A tyrosine in a loop of the target is the landmark of this binding site, and the starting nanobody surrounds it with residues from its framework and all three complementarity-determining regions (CDRs). The target is a DUF7572 domain-containing protein from an unclassified Rhodococcus, and the sequence used may be just one domain of it. Nothing here is measured in a laboratory: the structures are predicted, and each effect is judged from the computed interface.

Target sequence: MPTATLIEESMSWWQPGTNLYRLSKPLDGHEWIAISVPQNAYDSDATVHPSTAYGASVADHDGNGLVPLRRYPDLTHAETLLAIGYEVTDGTYS

Starting nanobody: EVQLVESGGGLVQPGGSLRLSCAASGFTFSLYYMAWFRQAPGKEREFVAESDRDGTTYYGASVVGRFTMSRDDSKNTVYLQMNSLRAEDTAVYYCAALYVSPSGRISLYWGQGTLVTVSS

Modelled complex:
């Protein structure tokens, strides 16, 4: 099962609840993704967005960096990774 | 012995330009994602620019169109050309280098920083 390495939690330049992952197998051609889990009553969708290694936004193939690659109602970060077919691992800093 | 050494900071007037350099040693430069961050007093560190391993660049919204990052693998060096400088660009600028191994080992290094002051 391909892995997703947690690189950074709660990135300050994304909306709250956004984590950065590096994928052992690209998703739709993206090695780096951000997963956002909203923290409010009006939006319960977890979203998967392309990212760079440092958490910058990447436009999709249509040039729209705001459109998620995937969207799931009511999932946590871990549940979203399983839904896209990835096993989460904690990164080890050297 | 990993080293990232920034240079080129200084005092400049609004509307001016500076070019920063970051010379790297102690690791296989071509494997690393390189970046510039900055930190103004009392503020959190802010993403400025990134160069992936093939030289594709990405920029923070506050600097896009004004700053240009480049990478010279033959000299193990990245550059940040800063044009149309504003007072809000005043910060210590840090170079970063990131590699994540196939097993998930994260290697992240930071330079000591170079001060840029934009003041009339």
């Amino acid at each position: 099962m391909p892995t997703a390495t947690l690189i950074e939690e709660s990135m300050s330049w994304w909306q709250p609840g956004t984590n950065l992952y590096r994928l052992s197998k690209p998703l739709d051609g993206h090695e780096w993704i951000a997963i956002s889990v909203p923290q409010n009553a009006y939006d319960s969708d977890a979203t998967v967005h392309p990212s760079t290694a440092y958490g910058a936004s990447v436009a999709d193939h249509d040039g729209n960096g705001l459109v998620p690659l995937r969207r799931y109602p009511d999932l946590t970060h871990a549940e979203t990774l399983l839904a896209i077919g990835y096993e989460v691992t904690d990164g080890t800093y050297s | 012995e990993v080293q990232l050494v920034e240079s080129g900071g200084g005092l400049v007037q609004p509307g001016g330009s500076l070019r920063l350099s970051c010379a790297a040693s102690g690791f296989t430069f071509s494997l690393y994602y390189m970046a510039w961050f900055r930190q103004a007093p009392g503020k959190e560190r802010e993403f400025v620019a990134e160069s992936d391993r093939d030289g594709t660049t990405y920029y923070g919204a506050s600097v896009v169109g004004r700053f240009t990052m480049s990478r010279d693998d033959s000299k193990n060096t990245v550059y940040l050309q800063m044009n149309s400088l504003r007072a809000e660009d005043t910060a210590v600028y840090y170079c970063a280098a990131l590699y994540v191994s196939p097993s998930g080992r994260i290697s992240l290094y930071w330079g000591q920083g170079t001060l840029v002051t934009v003041s009339s």

Numbering runs sequentially along each chain and follows no antibody scheme. The landmark is target Tyr54, which shares its loop with Thr52, Ala53 and Ala56. Target Ile7, Arg22 and Trp32 lie in strands, and the nanobody's CDR3 also runs along the target's C-terminal tail. Every mutation is made in the nanobody, on the current lead, which at first is the starting design.

## Trial 1: Glu50Phe/Ala97Leu

In CDR2, Glu50 hydrogen-bonds to target Thr52 and the backbone of Ala53, and lies against Tyr54. Ala97, in CDR3, only grazes that tyrosine. Together the mutations are expected to hurt badly, and no reliable complex is predicted. Lost hydrogen bonds and added bulk are both plausible causes, which this pair cannot separate.

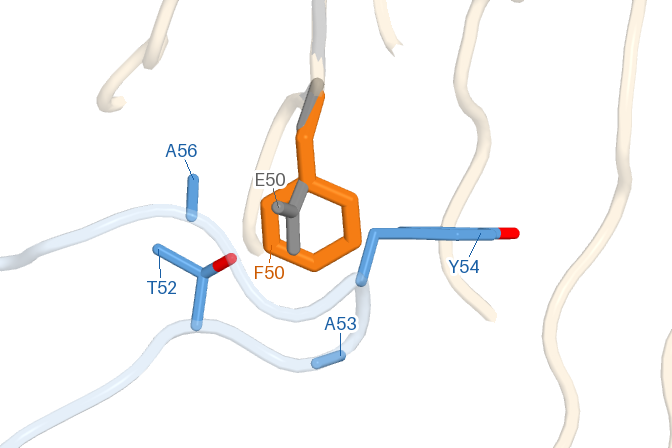
Glu50Phe laid onto the earlier design's pose near target Thr52, Ala53, Tyr54 and Ala56, with the old side chain gray, the new one orange and target residues blue. Each close-up shows one of several predicted models, with close polar atoms joined by dashes; a bond that most other predictions lack is treated as absent in the text.

## Trial 2: Pro102Gly

Pro102 of CDR3 makes only glancing contact with target Arg22. Swapping it for glycine is expected to make little difference, and the lead stays. Glycine brushes the same arginine, suggesting that the proline's rigid ring contributes little here.

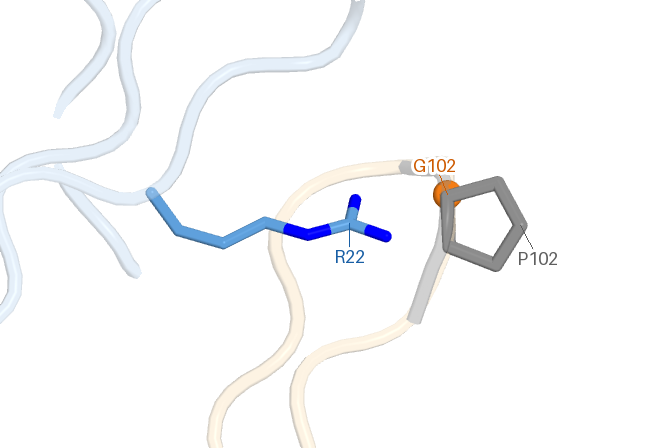
Pro102Gly beside target Arg22.

## Trial 3: Gly104Tyr

Gly104, in CDR3, forms a backbone-to-backbone hydrogen bond with target Thr92. A tyrosine here is expected to hurt severely, and the model cannot place the nanobody with confidence. The loop may need glycine's small size or unusual backbone angles to approach the tail.

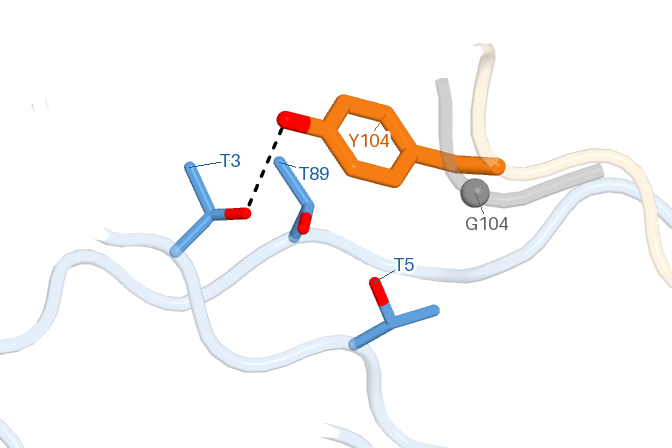
Gly104Tyr with target Thr3, Thr5 and Thr89.

## Trial 4: Glu50Phe

This mutation alone replaces the glutamate that bonds to target Thr52 and Ala53. It is expected to hurt greatly, again leaving no trustworthy pose. Phenylalanine cannot accept those hydrogen bonds, so the likely lesson is that this edge of the target loop needs a polar partner.

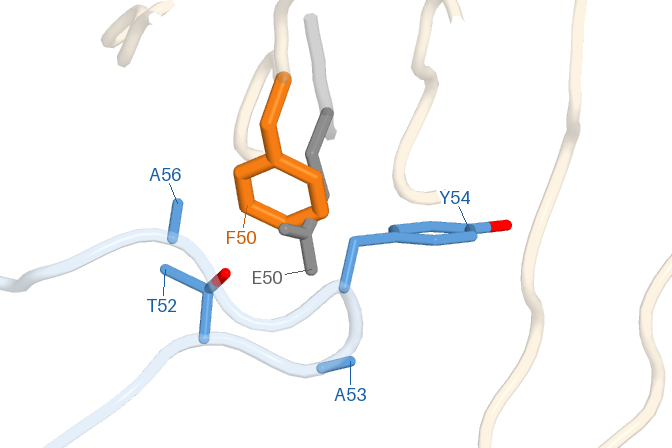
Glu50Phe with target Thr52, Ala53, Tyr54 and Ala56.

## Trial 5: Tyr33Gly

Tyr33 of CDR1 rests against target Trp32, Ala53 and Tyr54, and its backbone hydrogen-bonds to Tyr54. Removing the side chain is expected to hurt heavily. No dependable pose remains, probably because the ring links the target's tryptophan and its tyrosine loop in one packed surface.

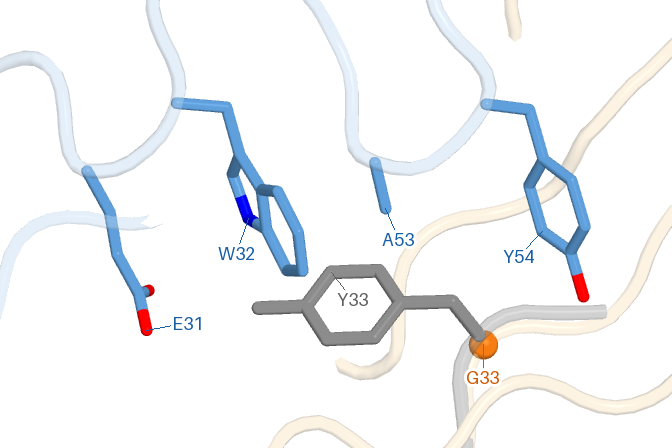
Tyr33Gly laid onto the earlier design's pose near target Glu31, Trp32, Ala53 and Tyr54.

## Trial 6: Tyr58Thr/Ser107Ala

Tyr58 in CDR2 covers target Thr52 and Ala56, while Ser107 in CDR3 hydrogen-bonds to target Ser94. The pair is expected to hurt a great deal, and the placement becomes uncertain. Threonine would cover less of the target loop than an aromatic ring, but neither mutation can be singled out.

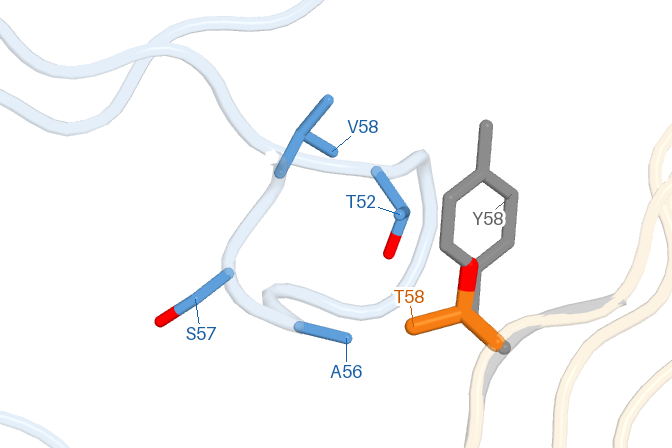
Tyr58Thr laid onto the earlier design's pose near target Thr52, Ala56, Ser57 and Val58.

## Trial 7: Ser107Met

Methionine replaces the serine that bonds to target Ser94. The change is expected to help, and this variant becomes the current lead. Met107 has no consistent contact with the target, so the contacts do not explain the gain, although the serine's hydrogen bond appears dispensable.

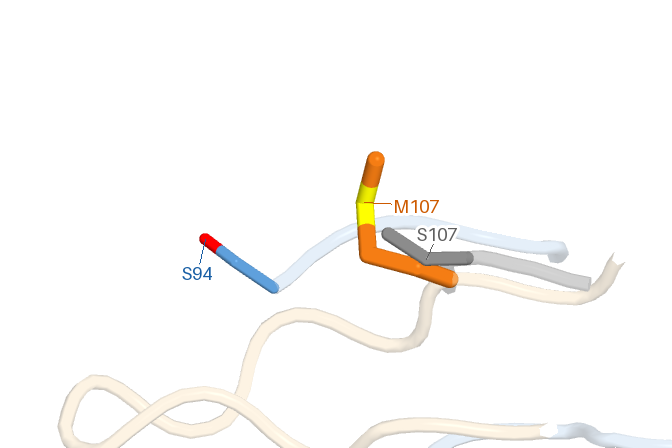
Ser107Met beside target Ser94.

## Trial 8: Leu98Phe

In the current lead, Leu98 of CDR3 sits against target Trp32 and Tyr54, with a backbone hydrogen bond to the latter. Phenylalanine is expected to hurt sharply and gives no credible complex. Both side chains are hydrophobic, which suggests that shape matters between these target rings.

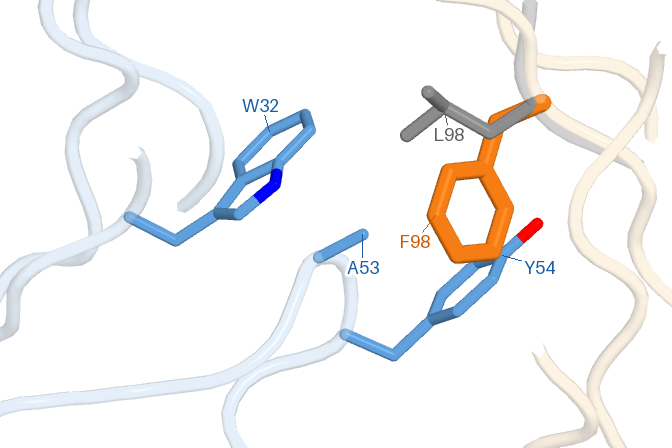
Leu98Phe laid onto the earlier design's pose near target Trp32, Ala53 and Tyr54.

## Trial 9: Ala97Leu

Ala97, which scarcely reaches target Tyr54, is now mutated alone. The larger residue is expected to hurt badly, with no settled pose, so either half of the first trial is damaging by itself. So faint a contact does not account for this; leucine may instead disturb the base of CDR3.

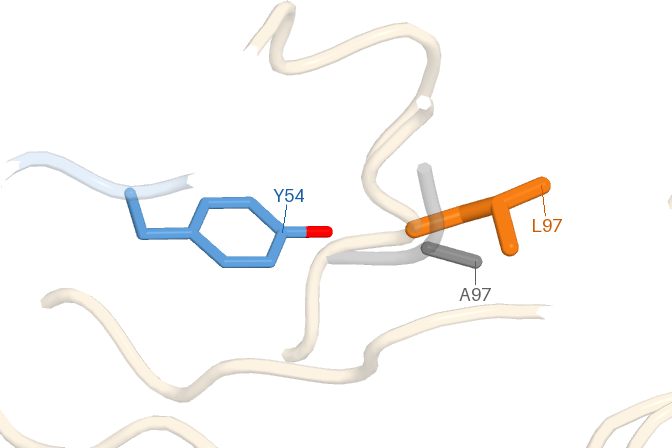
Ala97Leu laid onto the earlier design's pose near target Tyr54.

## Trial 10: Tyr58Phe/Leu98Ile

Tyr58, over target Thr52 and Ala56, loses its hydroxyl, and Leu98, against target Trp32 and Tyr54, becomes its isomer. Though chemically conservative, the combination is expected to hurt severely, and the prediction finds no secure placement. Isoleucine's branch near the backbone may fit poorly, but the missing hydroxyl could also be responsible.

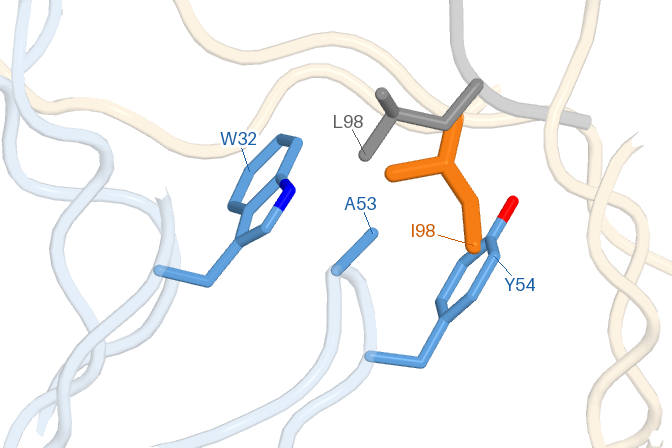
Leu98Ile laid onto the earlier design's pose near target Trp32, Ala53 and Tyr54.

## Trial 11: Leu98Lys

The leucine touching target Trp32 and Tyr54 is exchanged for a flexible, charged residue. This is expected to hurt greatly. Lys98 keeps the packing and backbone bond with Tyr54 and adds a hydrogen bond to the backbone of target Ala53. However, it no longer packs against Trp32, and the nanobody's Glu50 loses a bond to the Tyr54 backbone. One new polar contact seems a poor exchange for leucine's close nonpolar fit.

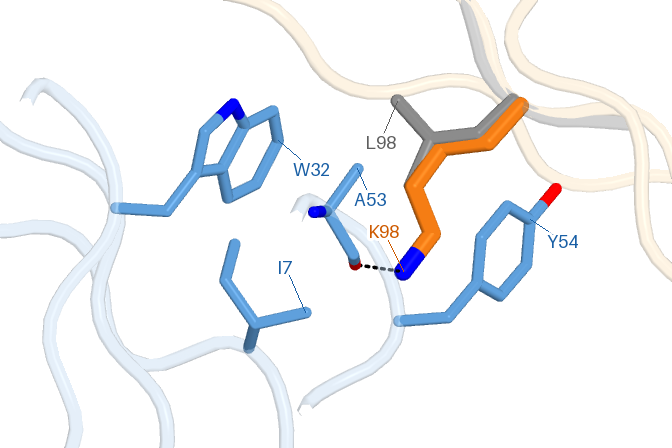
Leu98Lys with target Ile7, Trp32, Ala53 and Tyr54.

## Trial 12: Val100Asp

Val100 in CDR3 leans on target Trp32. An aspartate in its place is expected to help and is carried forward alongside Met107. Asp100 forms a salt bridge with target Arg22, while the nanobody's Met107 and Leu108 gain packing on target Ser94 and Thr92, respectively. Pairing with the arginine's positive charge is probably worth more than the valine's hydrophobic contact.

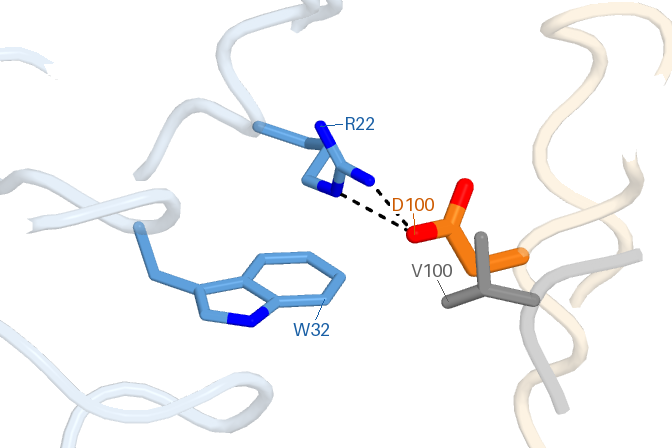
Val100Asp with target Arg22 and Trp32.

## Trial 13: Ala35Gly/Tyr99Gly

Ala35 of CDR1 packs against target Tyr54, whereas Tyr99 of CDR3 has no persistent target contact. The two glycines together are expected to help, and both join the current lead. Gly35 only skims Tyr54, and Gly99 makes no lasting contact.

Elsewhere, the nanobody's Ala96 gains a backbone hydrogen bond to target Tyr54, and its Glu50 packs against target Ala53. Less favorably, its Ile106 loses contact with target Ile7, and its Arg53 comes near the like-charged target Arg22. Extra room or flexibility may let the tyrosine loop seat better, but the credit cannot be assigned to either glycine.

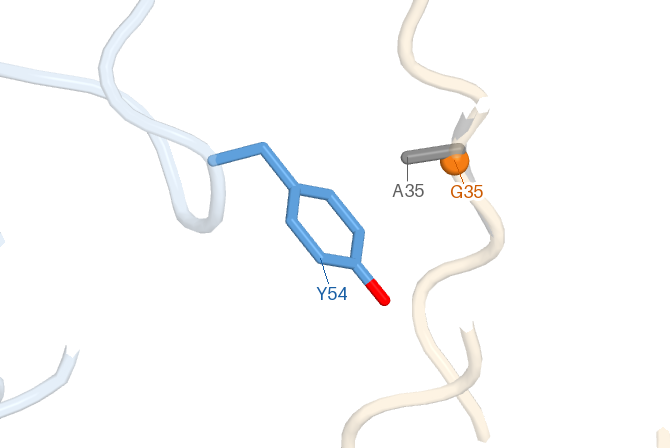
Ala35Gly beside target Tyr54.

## Trial 14: Tyr33His

Histidine puts a smaller, more polar ring where Tyr33 meets target Trp32, Ala53 and Tyr54. The substitution is expected to hurt heavily, leaving the pose in doubt. Aromatic character alone seems insufficient, and tyrosine's reach may be needed.

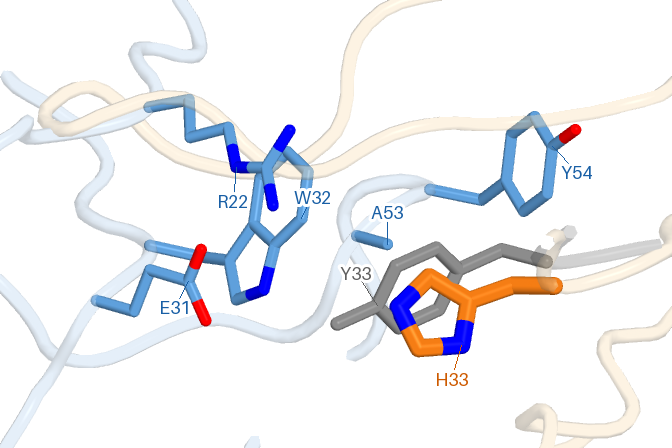
Tyr33His laid onto the earlier design's pose near target Arg22, Glu31, Trp32, Ala53 and Tyr54.

## Trial 15: Tyr58Trp

The ring lying over target Thr52 and Ala56 is enlarged. No appreciable change is expected, so the lead keeps tyrosine. Trp58 retains both contacts and also reaches target Val58. The position appears to have room for a larger aromatic, though the added contact brings no predicted benefit.

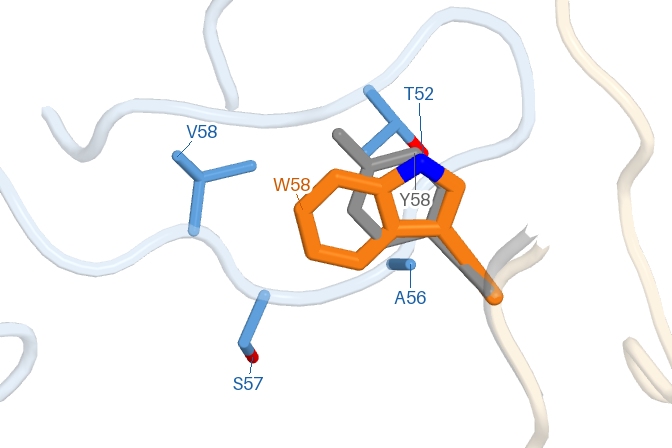
Tyr58Trp with target Thr52, Ala56, Ser57 and Val58.

## Trial 16: Ile106Val

In the current lead, Ile106 of CDR3 nestles against target Thr5, Arg22 and Thr92, and its backbone pairs with that of Tyr93. Shortening it by one carbon is expected to hurt sharply, and no convincing complex emerges. The full side chain may be what anchors CDR3 beside the tail.

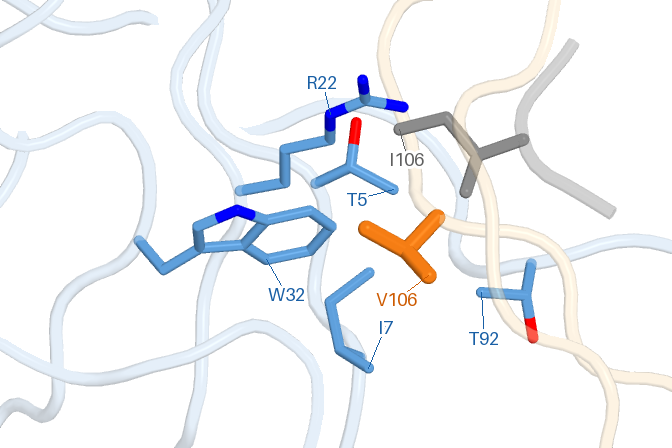
Ile106Val laid onto the earlier design's pose near target Thr5, Ile7, Arg22, Trp32 and Thr92.

## Trial 17: Tyr33Leu

An aliphatic side chain replaces the tyrosine packed on target Trp32, Ala53 and Tyr54. Leucine is expected to hurt badly. It still touches Trp32 and Ala53 and keeps the backbone bond to Tyr54, but no longer packs against that residue. The nanobody's Ile106 and Leu108 also lose their backbone bonds to target Tyr93, and Leu108 leaves target Thr92. As with glycine and histidine, a smaller residue seems unable to fill this space, and here the loosening apparently spreads to the tail.

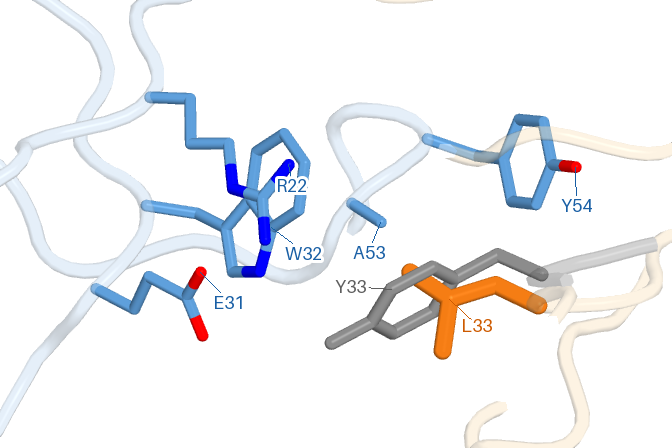
Tyr33Leu with target Arg22, Glu31, Trp32, Ala53 and Tyr54.

## Trial 18: Asp100Gly/Tyr109Gln

Both positions are in CDR3, where Asp100 makes the salt bridge to target Arg22 and Tyr109 rests on target Ser94. This pair is expected to hurt severely and yields no reliable pose. Losing the charge pair is a plausible cause, but the tyrosine's contribution is not tested separately.

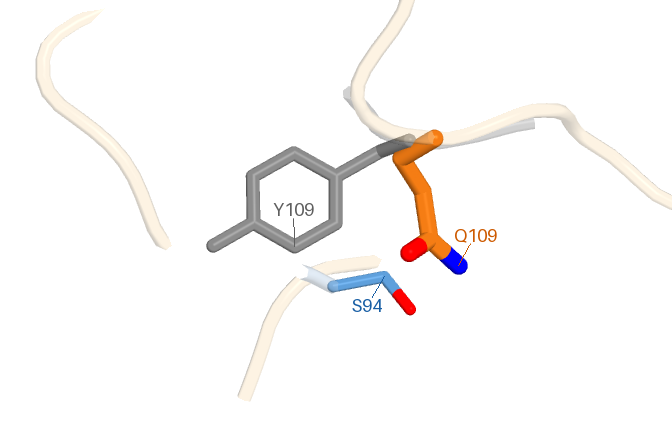
Tyr109Gln laid onto the earlier design's pose near target Ser94.

## The resulting design

The best design is the lead from trial 13, carrying Ala35Gly/Tyr99Gly/Val100Asp/Ser107Met. It is predicted to be far better than the start, and its interface is modelled with confidence.

Final nanobody: EVQLVESGGGLVQPGGSLRLSCAASGFTFSLYYMGWFRQAPGKEREFVAESDRDGTTYYGASVVGRFTMSRDDSKNTVYLQMNSLRAEDTAVYYCAALGDSPSGRIMLYWGQGTLVTVSS

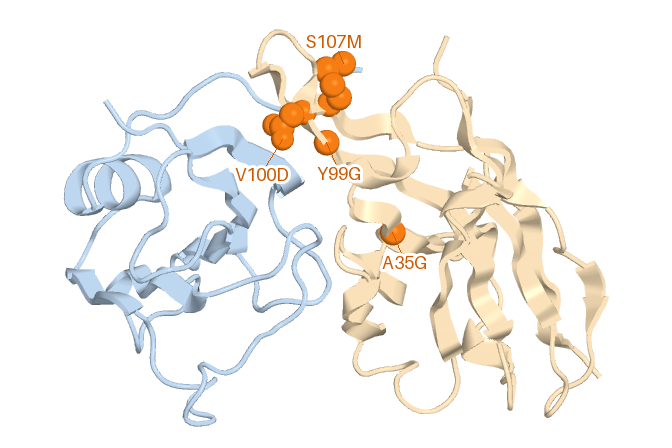
The whole final complex, with the target pale blue, the nanobody pale orange and the side chains that differ from the start shown as orange spheres.

## What the target wants from a binder

The predictions favor a closely fitted enclosure around target Tyr54 and its neighbor Trp32. On the nanobody, this means tyrosine at 33, leucine at 98, a small residue at 97, and glutamate at 50 to hydrogen-bond with the target loop. Position 58 accepts tyrosine or tryptophan, and glycines at 35 and 99 are favored as a pair. The framework also contributes in the final model, although no trial tests it: Phe37 and Phe47 pack against target Trp13 and Tyr54, and Arg45 forms a salt bridge with target Glu8.

Beside target Arg22, the predictions favor aspartate at nanobody position 100. Along the target's tail, they favor backbone pairing with CDR3, isoleucine at 106 and methionine over serine at 107, with glycine kept at 104. They argue against shrinking the nanobody's Tyr33 or Ile106, adding bulk at 97 or 104, making 50 hydrophobic, or changing the shape or charge of Leu98.